Interviewer: The target is the Adaptor protein ClpS core domain-containing protein from Lentisphaerae bacterium RIFOXYA12_FULL_48_11.

Target sequence: MATISNNPAITVDISSAVKPEDMYQVILWNDDHNEAFFVVRCLMQVFNHDSPLAIKIMLEANNNGKAIAEVEGAESAKLHGEQMQSFGLTVTVEKI

Starting binder: FYLGDGKDNAEDLQLLQSFVDSLESIDDDGDDDDFEKARNKFKAKINEAGPSWSEETKEDLLEMLDLLIEEYRRRRRRA

Predicted starting complex, target first:
């Protein structure tokens, strides 16, 4: 336990984490009951998007029926999808 | 999605799309004065739509415009 030998190897353990190959799309769907500015604020709050990107995502969903709000790992995508859903937005999480 | 009370929807979000497109075109070669001119131009367009849009719709568009302008100015100050 307390056997200290060579210092430079002390940082190895964390880099052996499991592979991040499973990515998910958080997809925002258009609806007719949410106000556009509210959607923009949710995108900025949940995903930390800046205003141009959040507005573009909202507009794409409005114009095309859906838009990708973010691509991220499984746990983050599930969390952020549930946050958006708690605001009353229609969001799905789909594996790429 | 809708702006305001949802009854003024003729092309209001299309105007917002044009804000984004115009401001992106300025971002590359413009300066703070160009953003201020664009802001005033779009504010005038929003106000000229008065009979067609509710005050709530105009306020939402103005707030979105201000969010956009502030972000582009922030990018230039940090670049």
């Amino acid at each position: 336990m307390a056997t200290i030998s060579n210092n430079p190897a002390i940082t190895v353990d964390i880099s052996s984490a499991v592979k991040p190959e499973d990515m998910y799309q958080v997809i925002l769907w258009n609806d007719d009951h949410n106000e556009a500015f509210f959607v923009v604020r949710c995108l900025m709050q949940v995903f930390n998007h800046d205003s141009p990107l959040a507005i573009k995502i909202m507009l794409e969903a409005n114009n095309n029926g859906k838009a990708i709000a973010e691509v991220e790992g499984a746990e983050s995508a599930k969390l952020h999808g549930e946050q958006m859903q708690s605001f009353g937005l229609t969001v799905t999480v789909e594996k790429i | 999605f809708y702006l305001g009370d949802g009854k003024d929807n003729a092309e209001d979000l299309q105007l917002l799309q044009s804000f984004v497109d115009s401001l992106e075109s300025i971002d590359d070669d413009g300066d703070d004065d160009d953003f201020e001119k664009a802001r005033n131009k779009f504010k005038a367009k929003i106000n000229e739509a008065g009979p067609s849009w509710s005050e709530e719709t105009k306020e939402d568009l103005l707030e979105m415009l201000d969010l956009l302008i502030e972000e582009y100015r922030r990018r230039r100050r940090r670049a």

Designer: Every structure here, and every gain or loss in binding, is computed rather than measured.

Interviewer: The first trial mutates the binder with Tyr2His, Leu3Asn, Leu67Gln and Tyr72Phe. The old residues touch the target's His33 to Glu35, Ala36, Phe37 and Ser51, and Pro52, respectively. Does this bring stronger predicted binding?

Designer: No, it weakens greatly. His2 keeps the backbone hydrogen bonds, but Asn3 and Phe72 lose steady contact, and Gln67 only grazes the target's Ser51. Replacing greasy leucines with polar residues may contribute.

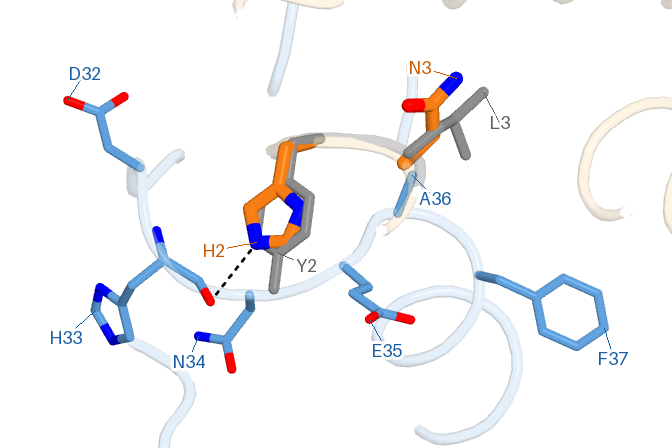
Tyr2His and Leu3Asn beside target residues Asp32 to Phe37, with old side chains gray, new ones orange and the target's residues blue. Here and below, any dashes link polar atoms that lie close in one sampled model; the text goes by what most predictions agree on, which may be fewer bonds.

Interviewer: Arg75 forms a salt bridge with the target's Asp50. Is predicted binding better after Arg75Ser, or not?

Designer: It's worse. Ser75 makes no steady contact. Serine is short and uncharged, so the lost bridge is the likely cause.

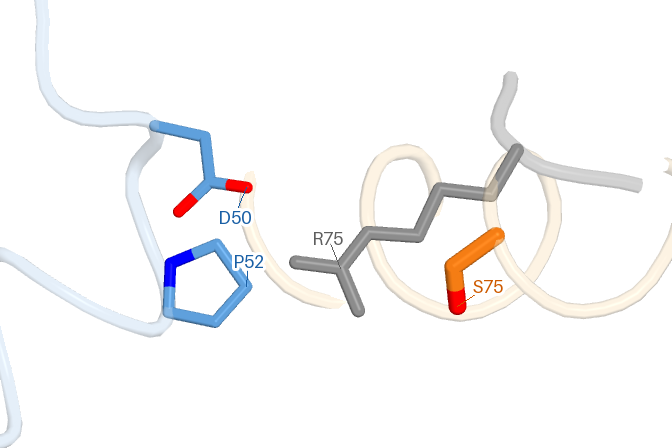
Arg75Ser with the target's Asp50 and Pro52.

Interviewer: Leu3 touches the target's Ala36, Leu13 its Leu59, and Leu67 its Phe37 and Ser51. Are Leu3Ala, Leu13Phe and Leu67Phe likely to strengthen binding?

Designer: No, they probably weaken it considerably. Ala3 loses contact, although Phe13 adds the target's Ala36 and Asn62, and Phe67 adds its Met44. Touching more residues need not mean fitting better.

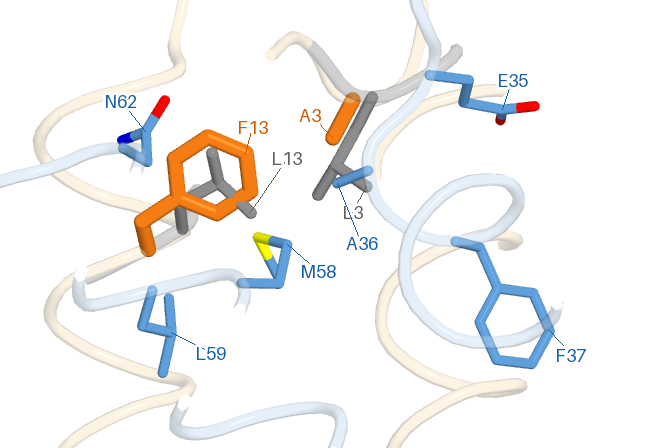
Leu13Phe and Leu3Ala with the target's Ala36, Phe37, Leu59 and Asn62.

Interviewer: Does Leu67Thr alone, at that contact with the target's Phe37 and Ser51, give stronger predicted binding than the baseline, still the starting design?

Designer: No, binding weakens. Thr67 only brushes Ser51. The shorter, branched side chain seems unable to reach Phe37, and the backbone hydrogen bond to Ser51 goes too.

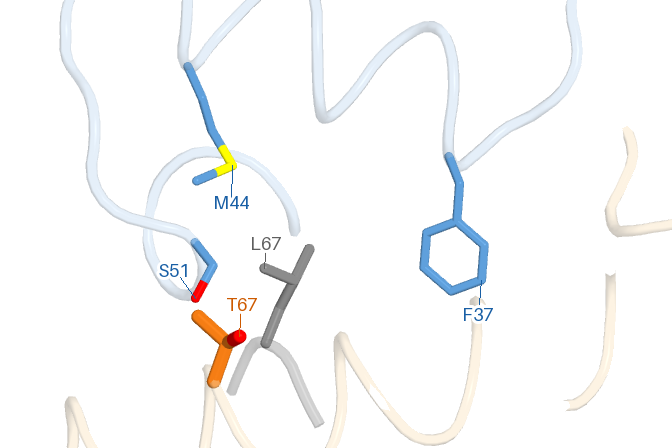
Leu67Thr with the target's Phe37, Met44 and Ser51.

Interviewer: Glu71 lies against the target's Pro52 and similarly charged Asp50. Is predicted binding better after Glu71Asp?

Designer: Better, yes, and this becomes the baseline. Asp71 keeps both contacts and hydrogen bonds to the side chain and backbone of the target's Ser51. Being one carbon shorter probably positions its carboxylate for those bonds while easing repulsion from Asp50.

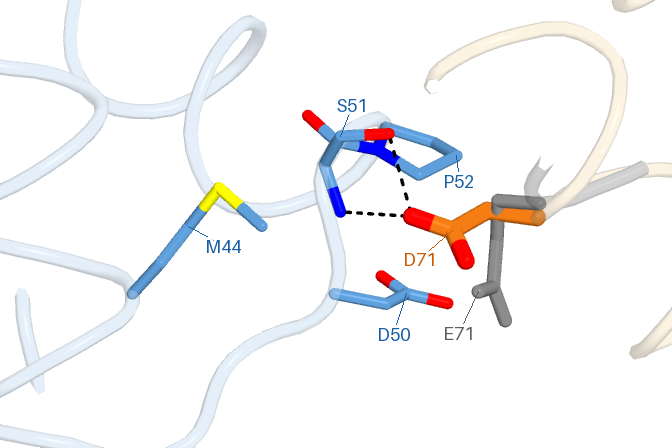
Glu71Asp with the target's Asp50, Ser51 and Pro52.

Interviewer: Glu24 pairs with the target's Lys56, Leu67 now touches its Met44 and Ser51, and Asp71 bonds to Ser51. Are Glu24Trp, Leu67Ala and Asp71Ile likely to strengthen binding?

Designer: No, a large loss is predicted. Trp24 rests on the target's Pro52 and Lys56 without a salt bridge, Ala67 hardly reaches Ser51, and Ile71 loses the hydrogen bonds. Nonpolar contact apparently fails to replace these interactions.

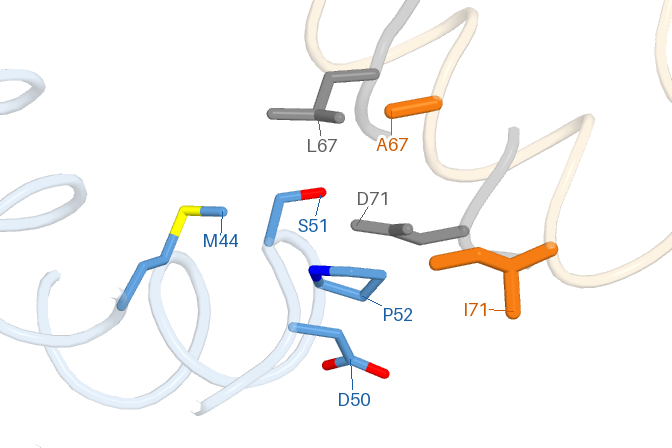
Asp71Ile and Leu67Ala with the target's Met44 and Asp50 to Pro52.

Interviewer: Next come Tyr2Arg, Leu13Met, Val20Leu and Ser25Ala. Tyr2 lies along the target's His33 to Glu35, Leu13 touches its Leu59, Val20 its Ile55 and Lys56, and Ser25 nothing steadily. Does stronger binding result?

Designer: Yes, in the prediction, and all four carry forward. Arg2 keeps the backbone bonds to the target's Asn34 and Ala36 and lies against acidic Glu35. Met13 adds the target's Met58 and Asn62, Leu20 meets its Pro52 and Lys56, and Ala25 makes no contact. Flexible methionine may fit this surface better, but the credit can't be divided.

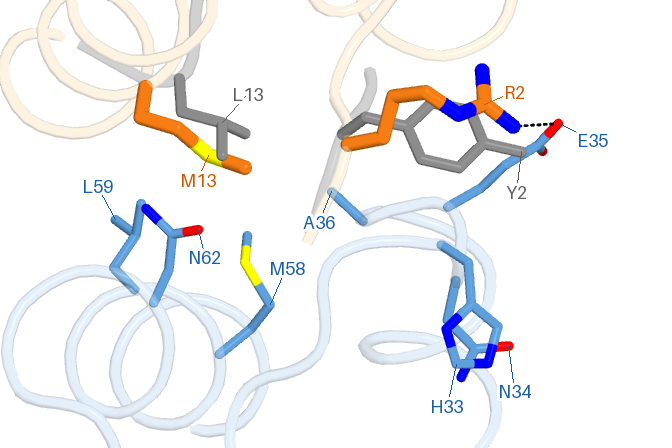
Tyr2Arg and Leu13Met with the target's His33 to Ala36, Met58, Leu59 and Asn62.

Interviewer: Met13 has those contacts, Leu16 touches the target's Phe37 and Ile55, and Asp71 bonds to its Ser51. Is predicted binding better after Met13Gln, Leu16Phe and Asp71Gln, or not?

Designer: It's far worse, and no reliable binding arrangement emerges, so new contacts can't be read. Added polarity at 13, bulk at 16 or length at 71 could each be responsible.

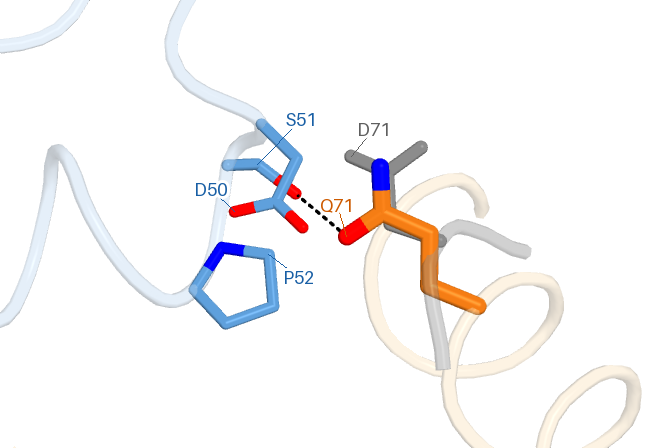
Asp71Gln with the target's Asp50, Ser51 and Pro52.

Interviewer: Leu3 touches the target's Ala36 and Phe37, while Gly4 and Arg74 have no steady partners. Are Leu3Phe, Gly4Pro and Arg74Ala likely to strengthen binding?

Designer: Yes, likely, and they join the baseline. Phe3 touches only the target's Ala36, Pro4 skims its Glu35, and Ala74 stays clear. The contacts explain little, though proline may stiffen the binder's opening loop.

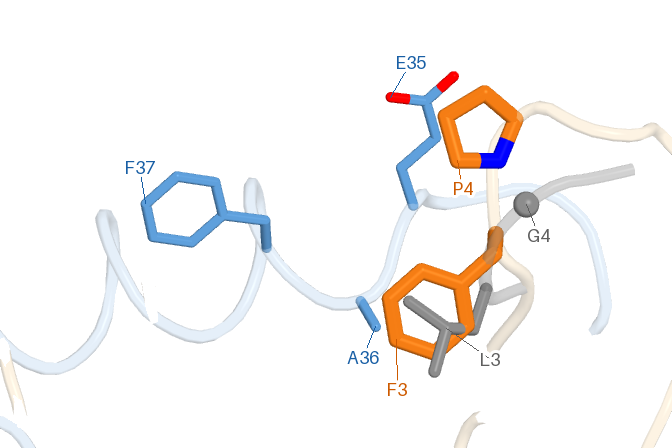
Leu3Phe and Gly4Pro with the target's Glu35, Ala36 and Phe37.

Interviewer: The binder's Glu36 and Ser52 make no steady contact, and Asp60 touches the target's Phe37 near its similarly charged Glu35. Do Glu36Ile, Ser52Gly and Asp60Met bring stronger predicted binding?

Designer: No, it weakens sharply. Met60 keeps the Phe37 contact without the repulsion, and the other two remain off the interface. Met13 and Gln17 lose some packing. The cause is unclear, but glycine might destabilize the binder's second helix.

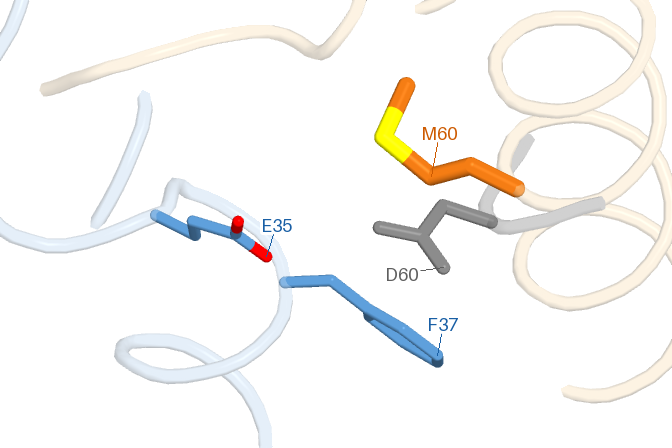
Asp60Met with the target's Glu35 and Phe37.

Interviewer: Leu20 touches the target's Pro52, Ile55 and Lys56, Leu67 its Phe37 and Ser51, and Asp71 its Asp50 to Pro52. Is predicted binding better after Leu20Ala, Leu67Tyr and Asp71Arg?

Designer: Much worse, and the binder shifts position. Ala20 keeps its partners, Tyr67 has none, and Arg71 meets the target's Met44 instead of pairing with Asp50. Losing the bonds to Ser51 may unseat this helix.

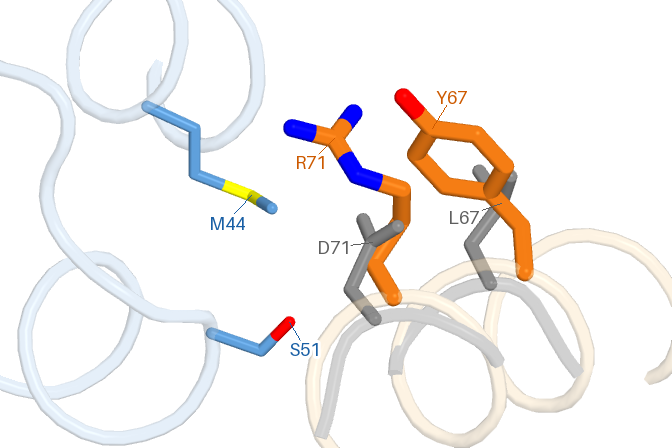
Asp71Arg and Leu67Tyr with the target's Met44 and Ser51, the old binder superimposed on the new pose.

Interviewer: Phe1 nestles among target residues including Leu28, Val39 and Met58, its backbone bonding to Asn30, Asp31 and Asn62. Pro4 skims the target's Glu35, Leu16 touches its Ile55 and Leu59, and Gln17 its Leu59. Are Phe1Tyr, Pro4Met, Leu16Tyr and Gln17Phe likely to strengthen binding?

Designer: No, they probably weaken it severely, and the model finds no dependable placement. Tyrosine's hydroxyl may be awkward to bury at position 1 or 16, though neither change is isolated.

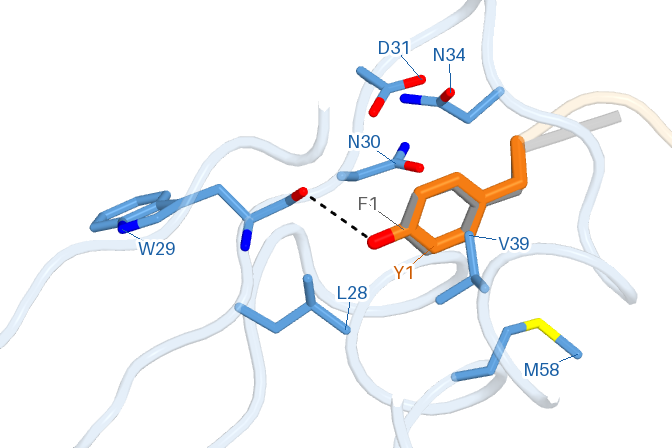
Phe1Tyr with the target's Leu28 to Asp31, Val39 and Met58.

Interviewer: Asp60 touches the target's Phe37, Met64 its Phe37 and Ile55, and Tyr72 its Pro52, while Arg75 bridges to its Asp50. Do Asp60Asn, Met64Ile, Tyr72Leu and Arg75Gln give stronger predicted binding?

Designer: No, it falls steeply. Asn60 and Leu72 keep their packing, but Ile64 loses Ile55, and Gln75 offers Asp50 only a hydrogen bond. Losing the salt bridge plausibly contributes, as with Arg75Ser.

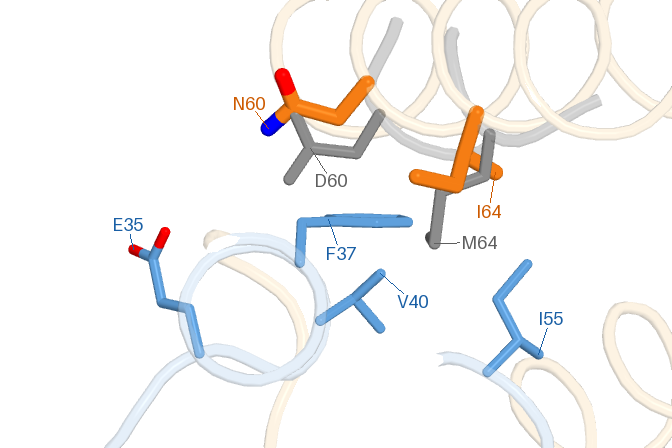
Met64Ile and Asp60Asn with the target's Glu35, Phe37 and Ile55.

Interviewer: Phe19 and Arg78 have no steady target contact, and Tyr72 rests on the target's Pro52. Is predicted binding better after Phe19Ser, Tyr72Phe and Arg78Ala, or not?

Designer: Better, yes, making a new baseline. Phe72 stays on Pro52, Ser19 and Ala78 stay clear, and Gln17 gains a hydrogen bond to the target's Asn63. The contacts don't settle why it improves. Tyr72Phe also appears in the first trial, so its value may depend on the accompanying mutations.

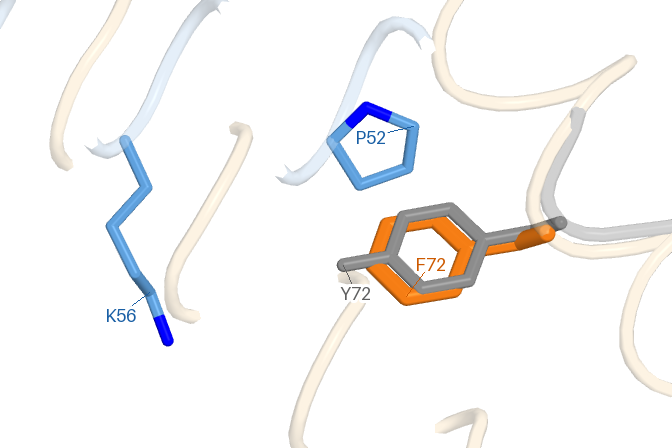
Tyr72Phe with the target's Pro52 and Lys56.

Interviewer: Leu16 sits against the target's Ile55 and Leu59. Is Leu16Ser likely to strengthen binding?

Designer: No, this one mutation is predicted to weaken it drastically, leaving no trustworthy complex. Small, polar serine presumably cannot cover that hydrophobic patch.

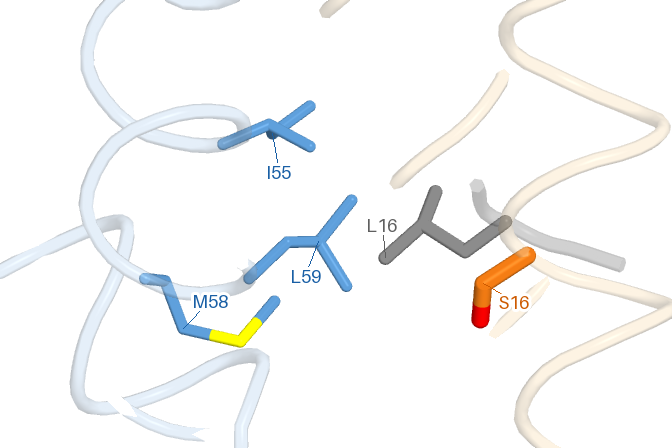
Leu16Ser with the target's Ile55, Met58 and Leu59.

Interviewer: Met13 now touches the target's Ala36, Met58 and Asn62, Leu68 its Ser51, Pro52 and Ile55, and Arg75 its Asp50 and Pro52. Do Met13Leu, Leu68Val and Arg75Thr bring stronger predicted binding?

Designer: No, it weakens greatly, with no convincing bound arrangement. All three shorten a contacting side chain, and Thr75 gives up the charge, so several losses may combine.

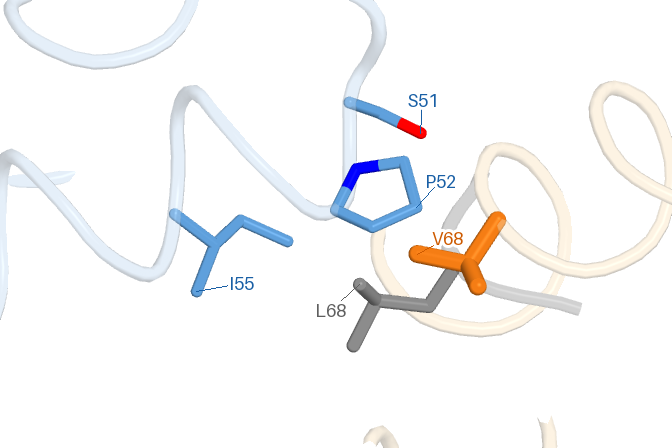
Leu68Val with the target's Ser51, Pro52 and Ile55.

Interviewer: Which design comes out best?

Designer: The baseline reached with Phe19Ser, Tyr72Phe and Arg78Ala. It also carries Tyr2Arg, Leu3Phe, Gly4Pro, Leu13Met, Val20Leu, Ser25Ala, Glu71Asp and Arg74Ala. It is predicted to bind far better than the start, with a confidently modelled interface.

Final binder: FRFPDGKDNAEDMQLLQSSLDSLEAIDDDGDDDDFEKARNKFKAKINEAGPSWSEETKEDLLEMLDLLIEDFRARRRAA

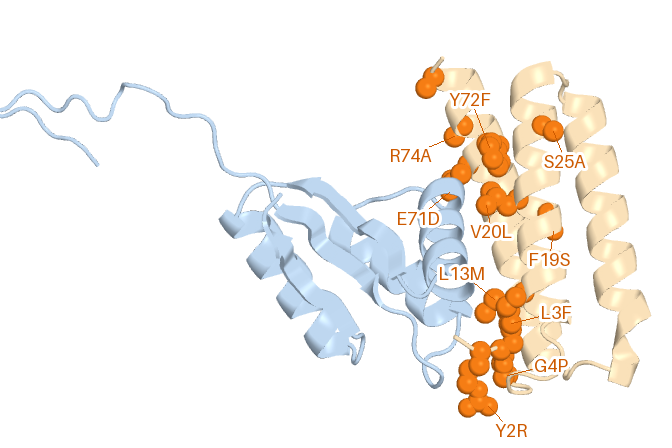
The final complex, with the target pale blue, the binder pale orange and side chains that differ from the start as orange spheres.

Interviewer: What does this target want from a binder?

Designer: The predictions favor an opening Phe1 tucked into the target's pocket, with residue 2 making backbone bonds to its Asn34 and Ala36. They favor medium-sized hydrophobic side chains at binder positions 13, 16, 20, 64, 67 and 68, covering the target's Phe37, Pro52, Ile55, Met58 and Leu59. Around these, they favor short Asp71 bonding to the target's Ser51 and Arg75 pairing with its Asp50, while Glu24 retains its bridge to the target's Lys56.

The clearest things to avoid, each isolated by a single mutation, are a small polar residue in place of Leu16 or Leu67 and the loss of Arg75. Larger aromatics at 13, 16 or 67, tyrosine at 1, and isoleucine, glutamine or arginine at 71 also fare poorly in the predictions, but only in combinations, so those warnings are less certain.